Scientist: The target is competence protein ComEA from Psychromonas: MLKIFTYRLLLVASLFLLSTSTQVLATEKVLDVNSAIEVSEKININQAGAKELAAIKGIGTKKAQAIIEYRETNGDFVSVEELVKVKGIGKGTLKKIAPFISL

The starting binder is a nanobody: QVQLVESGGGLVQAGGSLTLSCVASGRTSSILAMGWFRQAPGKEREFVAAIRWSGGSTNYADSVKGRFTISRDDAKNTVYLQMNSLKPEETAVYYCAADQDGGRNSKQKYYDYWGQGTQVTVSS

Here is the predicted structure of the unmutated complex.
């Protein structure tokens, strides 16, 4: 038994872990496909909390807090368009976020 | 930081009623919403009800609307789940959960703190 063969077997085992890492890259692409088979729910602006709202590109912490405060004071939103009444949210911001939100 | 303790579980006959309590302790000023989830044997944990601390707005799973009522007592840092007209399929461990963000989210991943659960058994 060549000691070089055992090194190649360990390298093959590491390459099986790296092939598992290459298959984990393909599995990451399957996991990315699982992420990209997005159970992509739009964010419910009546149910979401500040952290979830702030994750929407174009919202952030201050606008998220303003959405929560508006909802607490005025009740649930009856339309997505009602968001323009929230401090810091105008028509431009609404247009950018509309694909990511729902009632 | 926040500790949640459920109580009020037990054995009840189908059609009966039961009230669960969940007491929050520790850094409770960080809690903006609380809710209930349940897990039946061999099933995934599912949403039951949630209440926002400020304003008191609620969210219920469709399967419990009209039979269950979530409420709160600010002075006691306690949330209640009044369960009426209980069905055998509602046998589960009921978990209290707390959220720091003020949502009423039906998705368990948005809750930061969890209790250990209380068993509810509904006999037929």
């Amino acid at each position: 038994m060549l000691k070089i063969f055992t090194y190649r077997l360990l390298l093959v085992a590491s390459l099986f872990l790296l092939s598992t890492s290459t298959q984990v890259l393909a599995t990451e692409k399957v996991l990315d496909v699982n992420s990209a088979i997005e159970v992509s729910e739009k964010i419910n602006i009546n149910q979401a909390g500040a952290k979830e709202l702030a994750a929407i590109k174009g919202i952030g912490t201050k606008k998220a807090q303003a959405i929560i405060e508006y909802r607490e004071t005025n009740g649930d939103f009856v339309s997505v368009e009602e968001l323009v009444k929230v401090k810091g949210i105008g028509k431009g911001t609404l247009k950018k976020i509309a694909p990511f939100i729902s009632l | 930081q926040v500790q949640l303790v459920e109580s009020g579980g037990g054995l009840v006959q189908a059609g009966g009623s039961l009230t669960l309590s969940c007491v929050a302790s520790g850094r409770t000023s960080s809690i903006l919403a609380m809710g209930w989830f349940r897990q039946a044997p061999g099933k995934e944990r599912e949403f039951v009800a949630a209440i926002r601390w400020s304003g008191g707005s609620t969210n219920y799973a469709d399967s419990v609307k009209g039979r269950f009522t979530i409420s709160r007592d600010d002075a006691k840092n306690t949330v209640y789940l009044q369960m009426n007209s209980l069905k055998p399929e509602e046998t589960a461990v009921y978990y209290c959960a707390a959220d720091q963000d003020g949502g009423r989210n039906s998705k368990q991943k948005y809750y930061d703190y969890w209790g250990q659960g209380t068993q509810v058994t509904v006999s037929s």

All structures and binding effects here are computed predictions, not measurements.

The first trial is G55R, numbering sequentially along each chain. This CDR2 glycine only grazes target E72. Is the variant worse at binding than the starting design?

Colleague: No, it is predicted to be about equivalent. R55 hydrogen-bonds to the target's T73 backbone and rests against N74 and G75, but binder N105 loses its bond to target E52, perhaps offsetting that. The start remains the working design.

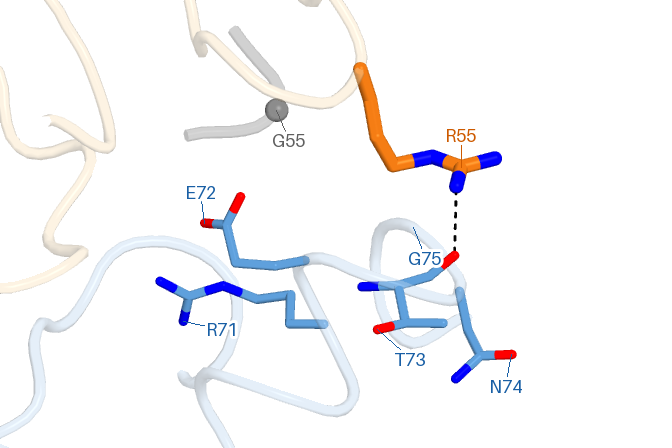
G55R beside target R71 to G75, with the old side chain gray, the new one orange and target residues blue. The close-ups each come from a single predicted structure, whose polar contacts are dashed; the text counts only contacts that most of the models share.

Scientist: In CDR3, D101 contacts target G49, A50 and K51, G103 skims the surface, R104 bonds to target N46, Q47 and D76, and N105 to target E52. True or false: D101E, G103D, R104Y and N105K together would favor binding.

Colleague: False; they are predicted to disfavor it. No reliable pose emerges, and no single edit can be blamed.

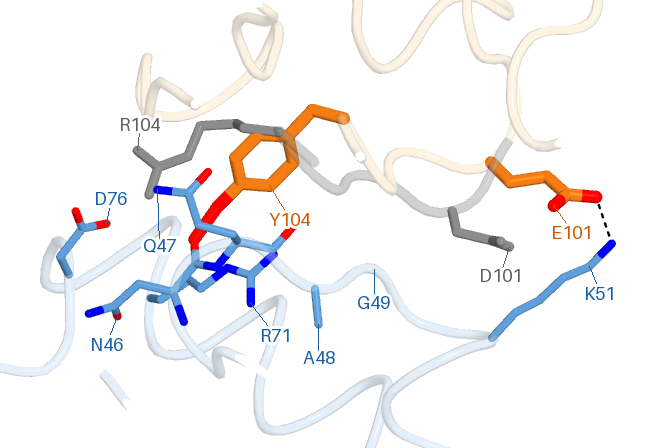
D101E and R104Y with target N46, Q47, K51 and D76.

Scientist: Binder R52 salt-bridges target E72, and binder Y110 hydrogen-bonds to target E52. True or false: R52K and Y110F, with G55P and D101S, would boost affinity.

Colleague: False; predicted affinity goes down. The pose is uncertain, though removing D101's charge or Y110's hydroxyl could contribute.

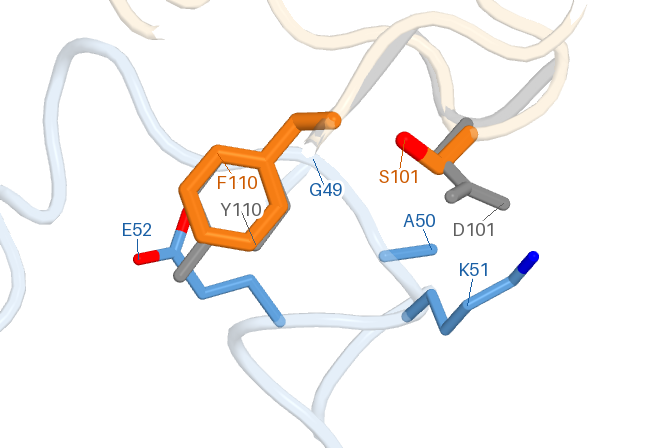
D101S and Y110F laid onto the earlier pose, with target G49 to E52.

Scientist: Binder S54 brushes target E72, and binder K107 pairs with target E41. Does combining S54T, D101V, N105R and K107Y improve binding?

Colleague: No, predicted binding declines. Two salt-bridging side chains are gone, but without a dependable pose that explanation is tentative.

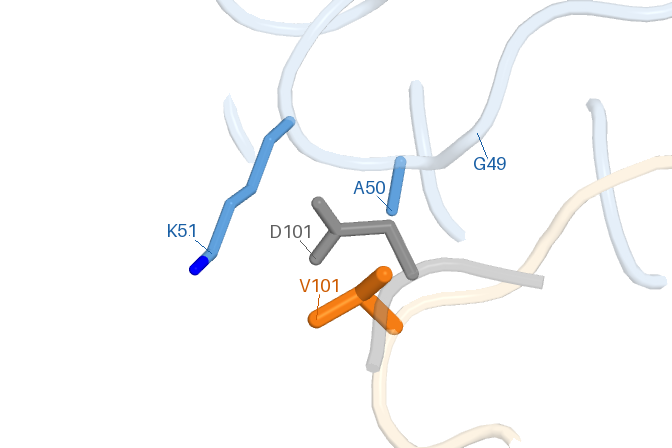
D101V with target G49, A50 and K51.

Scientist: Binder N59 rests on target Q47, and binder G102's backbone bonds to target R71. Is a variant with N59E, G102E and R104H going to bind worse?

Colleague: Yes, it is expected to. It cannot be placed reliably, so the cause stays open.

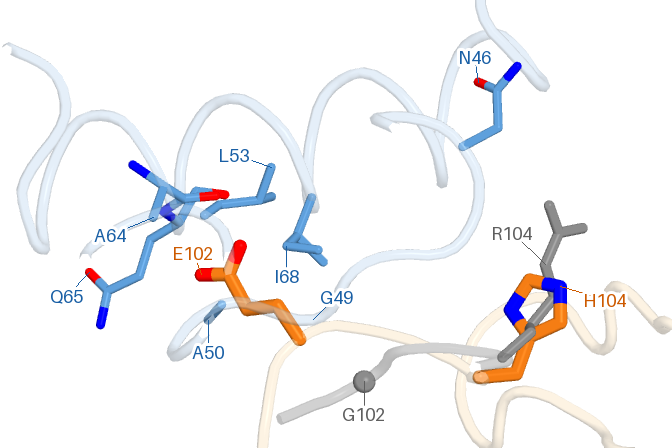
R104H and G102E laid onto the earlier pose, with target N46, A50, Q65 and I68.

Scientist: N59T, D101Q, N105K and K107N replace residues touching target Q47, K51, E52 and E41, respectively. Does binding survive intact?

Colleague: Yes, roughly intact in the prediction. The pose shifts, and Q101 keeps the backbone bond to target A50. Binder K105, N107 and K109 now engage target E72, Q47 and E52, respectively, which may compensate for lost contacts. The working design is still the start.

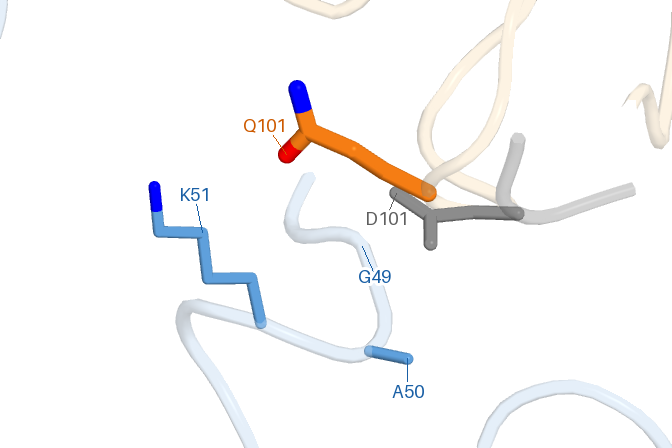
D101Q with target G49, A50 and K51, the old binder laid onto the new pose.

Scientist: L32 in CDR1 has no stable contact, while S54 and G55 only brush target E72. Is the variant with L32Y, S54R and G55R worse at binding?

Colleague: No, it is predicted to be far better, and becomes the working design. In a shifted pose, Y32 hydrogen-bonds to target Q65 and E69 and lies against I68 and E72. R54 salt-bridges target E69, while R55 finds no steady partner. An aromatic ring and positive charge plausibly suit this partly hydrophobic, acidic helix, though the credit belongs to the set.

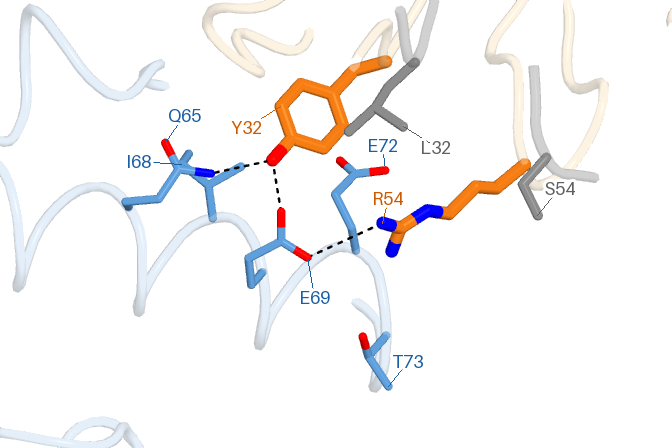
L32Y and S54R with target Q65, I68, E69 and E72, the old binder laid onto the new pose.

Scientist: D101 now hydrogen-bonds to the target backbone at A50 and K51. True or false: D101F would favor binding.

Colleague: False; it is predicted to disfavor binding strongly, with no trustworthy pose. A bulky ring unable to make such bonds probably fits poorly here.

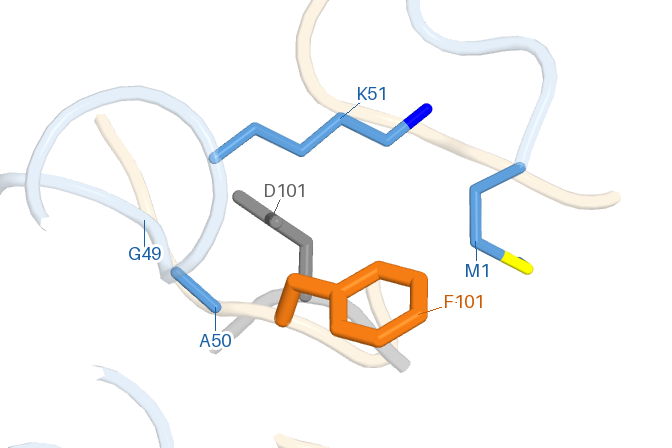
D101F with target G49, A50 and K51.

Scientist: D99 in CDR3 has no lasting target contact. True or false: D99N would boost affinity.

Colleague: True, predicted affinity goes up, and the edit is kept. N99 has no partner either, but binder R55 now settles against target E72 and G75 and bonds to the T73 backbone. Removing the charge may act indirectly; the contacts don't show how.

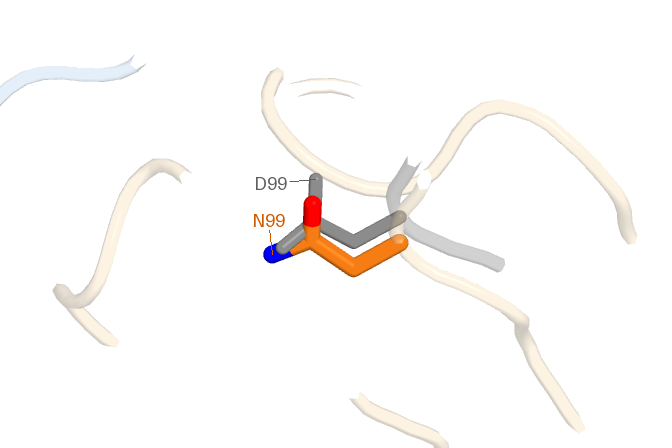
D99N, with no target residue close enough to draw.

Scientist: Binder W53, Q100 and Q108 lack steady contacts, and N105 just grazes target Q47. Does the version with W53L, Q100T, N105T and Q108E have improved binding?

Colleague: Yes, modelled binding improves, and all four carry forward. None engages the target steadily, so the benefit looks indirect. Elsewhere, binder Y32 bonds to target Q65, and binder K109 and Y110 gain contacts with target E52.

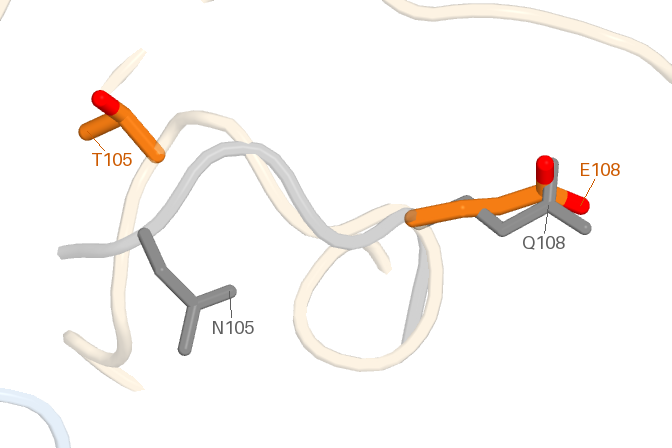
N105T and Q108E, the old binder laid onto the new pose, with no target residue close enough to draw.

Scientist: G102 holds target R71 through its backbone. Is G102M going to bind worse?

Colleague: Yes, worse by prediction. Methionine keeps that bond and reaches target I68, but binder Y32 loses its I68 packing and its bonds to target Q65 and E69. The two side chains may compete for one patch.

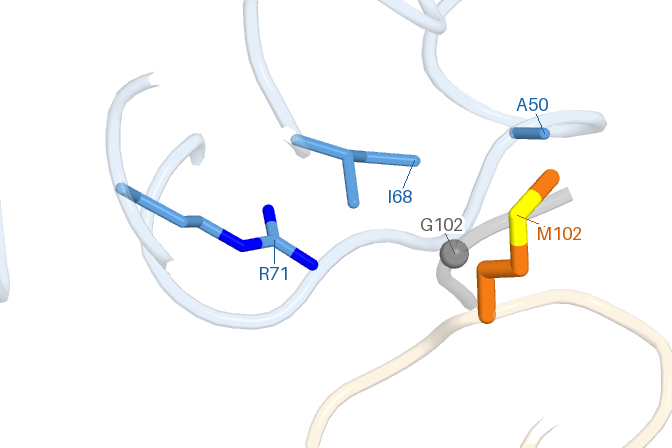
G102M with target A50, I68 and R71.

Scientist: R52 salt-bridges target E72, close to the target's like-charged R71. Does binding survive R52K intact?

Colleague: Yes, and it is predicted to improve, so K52 joins the working design. Though still near R71, it keeps the bridge and adds packing against E72, while binder R55 gains contacts with target T73 and N74. The slimmer lysine may let CDR2 settle closer.

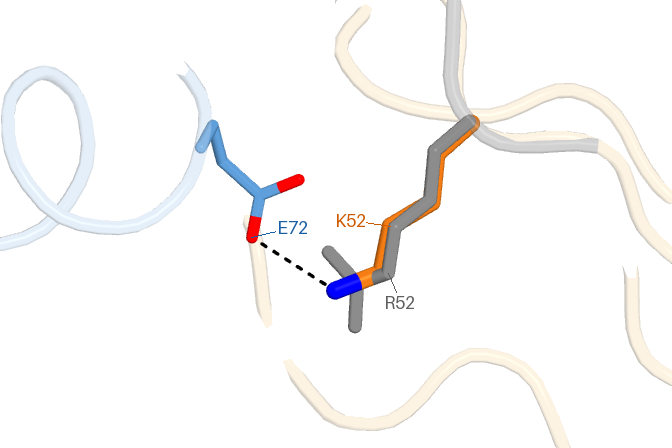
R52K with target E72.

Scientist: R55 now lies along target E72 to G75, bonding to the T73 backbone. Is R55G worse at binding?

Colleague: Yes, it is predicted to be far worse. Glycine loses those contacts, and binder Y32 loses its packing with target I68 and its bond to E69. Since arginine made little difference in the starting design, its value apparently depends on the surrounding edits.

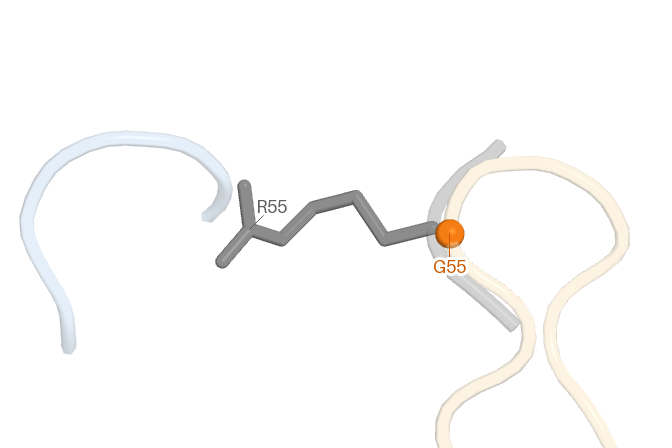
R55G, the old binder laid onto the new pose, with no target residue close enough to draw.

Scientist: Y32 covers target I68, E69 and E72, binder K52 and R55 also touch E72, and binder K107 has no steady partner. True or false: Y32L, K52R, R55G and K107R would favor binding.

Colleague: False; they are expected to disfavor it heavily. The first three positions lose all steady contact, and R107 merely skims target Q47. Losing that hold on the helix is the likely cause.

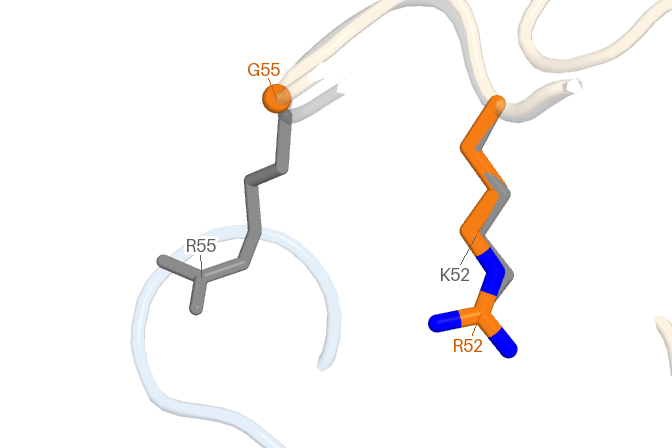
R55G and K52R, the old binder laid onto the new pose, with no target residue close enough to draw.

Scientist: D101 bonds to target A50 and K51, G103 brushes target Q47 to G49 and R71, and Y110 holds target E52. True or false: D101E, G103L and Y110K would boost affinity.

Colleague: False; computed affinity drops sharply. Larger residues at 101 and 103 might crowd the loop, but there is no reliable pose to confirm it.

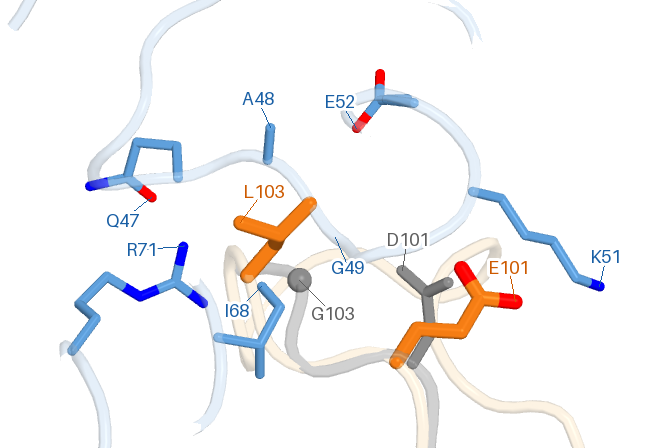
D101E and G103L laid onto the earlier pose, with target Q47, G49, K51 and R71.

Scientist: Does D101S alone, at that same contact with target G49 to K51, improve binding?

Colleague: No, predicted binding declines steeply. Serine retains only the backbone-to-backbone bond with target A50. That suggests the aspartate side chain matters, probably by accepting hydrogen bonds from backbone amides at the start of the target helix.

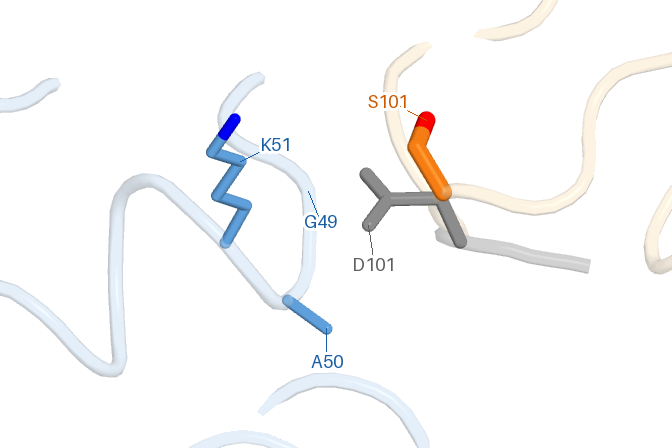
D101S with target G49, A50 and K51.

Scientist: Is D101Y, replacing the same aspartate, going to bind worse?

Colleague: Yes, far worse in the prediction, with no dependable pose. As with phenylalanine, the ring is probably too bulky, and a hydroxyl doesn't rescue it.

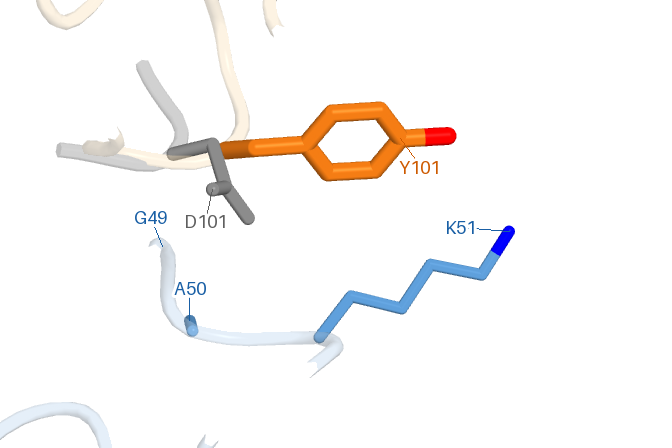
D101Y with target G49, A50 and K51.

Scientist: Y32 lies across target I68, E69 and E72, hydrogen-bonding to E69. Does binding survive Y32R intact?

Colleague: No, it is predicted to weaken greatly. R32 bonds to target Q65, touches I68 and salt-bridges E72, but binder K52 loses its own bridge to E72. Arginine may take its neighbor's partner while replacing the ring poorly.

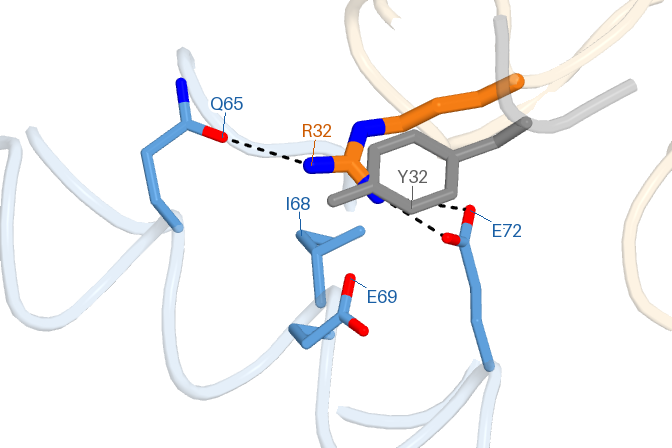
Y32R with target Q65, I68, E69 and E72.

Scientist: Y32G, G102H and Y110D replace residues holding that same target patch, R71 and E52, respectively. Is this variant worse at binding?

Colleague: Yes, it is predicted to be much worse. H102 keeps the bond to target R71 and adds I68 and E72, but G32 and D110 have no stable contacts. Losing both tyrosines probably outweighs the gain, and target E52 may repel D110.

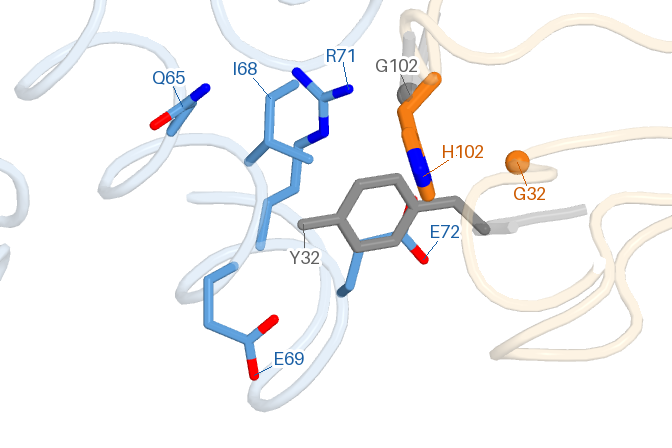
G102H and Y32G with target Q65, I68, E69, R71 and E72.

Scientist: Which design is best overall?

Colleague: The one carrying L32Y, R52K, W53L, S54R, G55R, D99N, Q100T, N105T and Q108E. It is predicted to bind far better than the start, with a confidently modelled interface: QVQLVESGGGLVQAGGSLTLSCVASGRTSSIYAMGWFRQAPGKEREFVAAIKLRRGSTNYADSVKGRFTISRDDAKNTVYLQMNSLKPEETAVYYCAANTDGGRTSKEKYYDYWGQGTQVTVSS

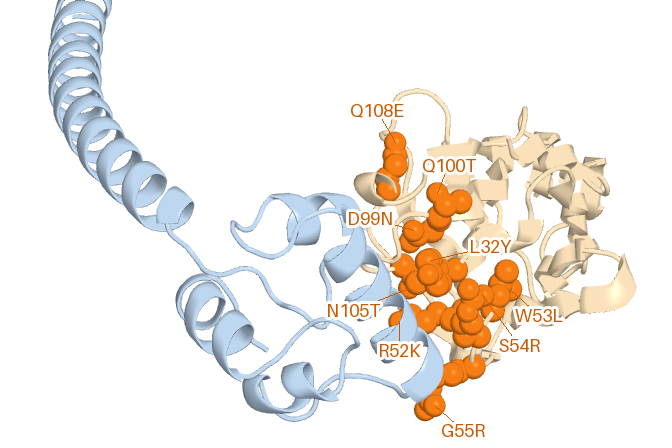
The final complex, with the target pale blue, the binder pale orange and side chains that differ from the start as orange spheres.

Scientist: What does this target want from a binder?

Colleague: The predictions favor holding two patches. On the target helix around I68, E69 and E72, they favor tyrosine at binder position 32, lysine at 52 and arginine at 55, which reaches along to target G75. Binder R54 adds a salt bridge to target E69, though its contribution is never isolated.

At target Q47 to E52, they favor aspartate at binder position 101, bonding to the backbone. Binder R104 holds target Q47, binder K109 and Y110 hold target E52, and glycine at 102 seems to leave room for Y32.

They disfavor aromatics or serine at 101, where glutamine is tolerated in one combination with a shifted pose. They also disfavor bulk at 102, arginine at 32, and removing R55 once it is engaged. A new contact appears to be worth little when it costs a neighbor its own.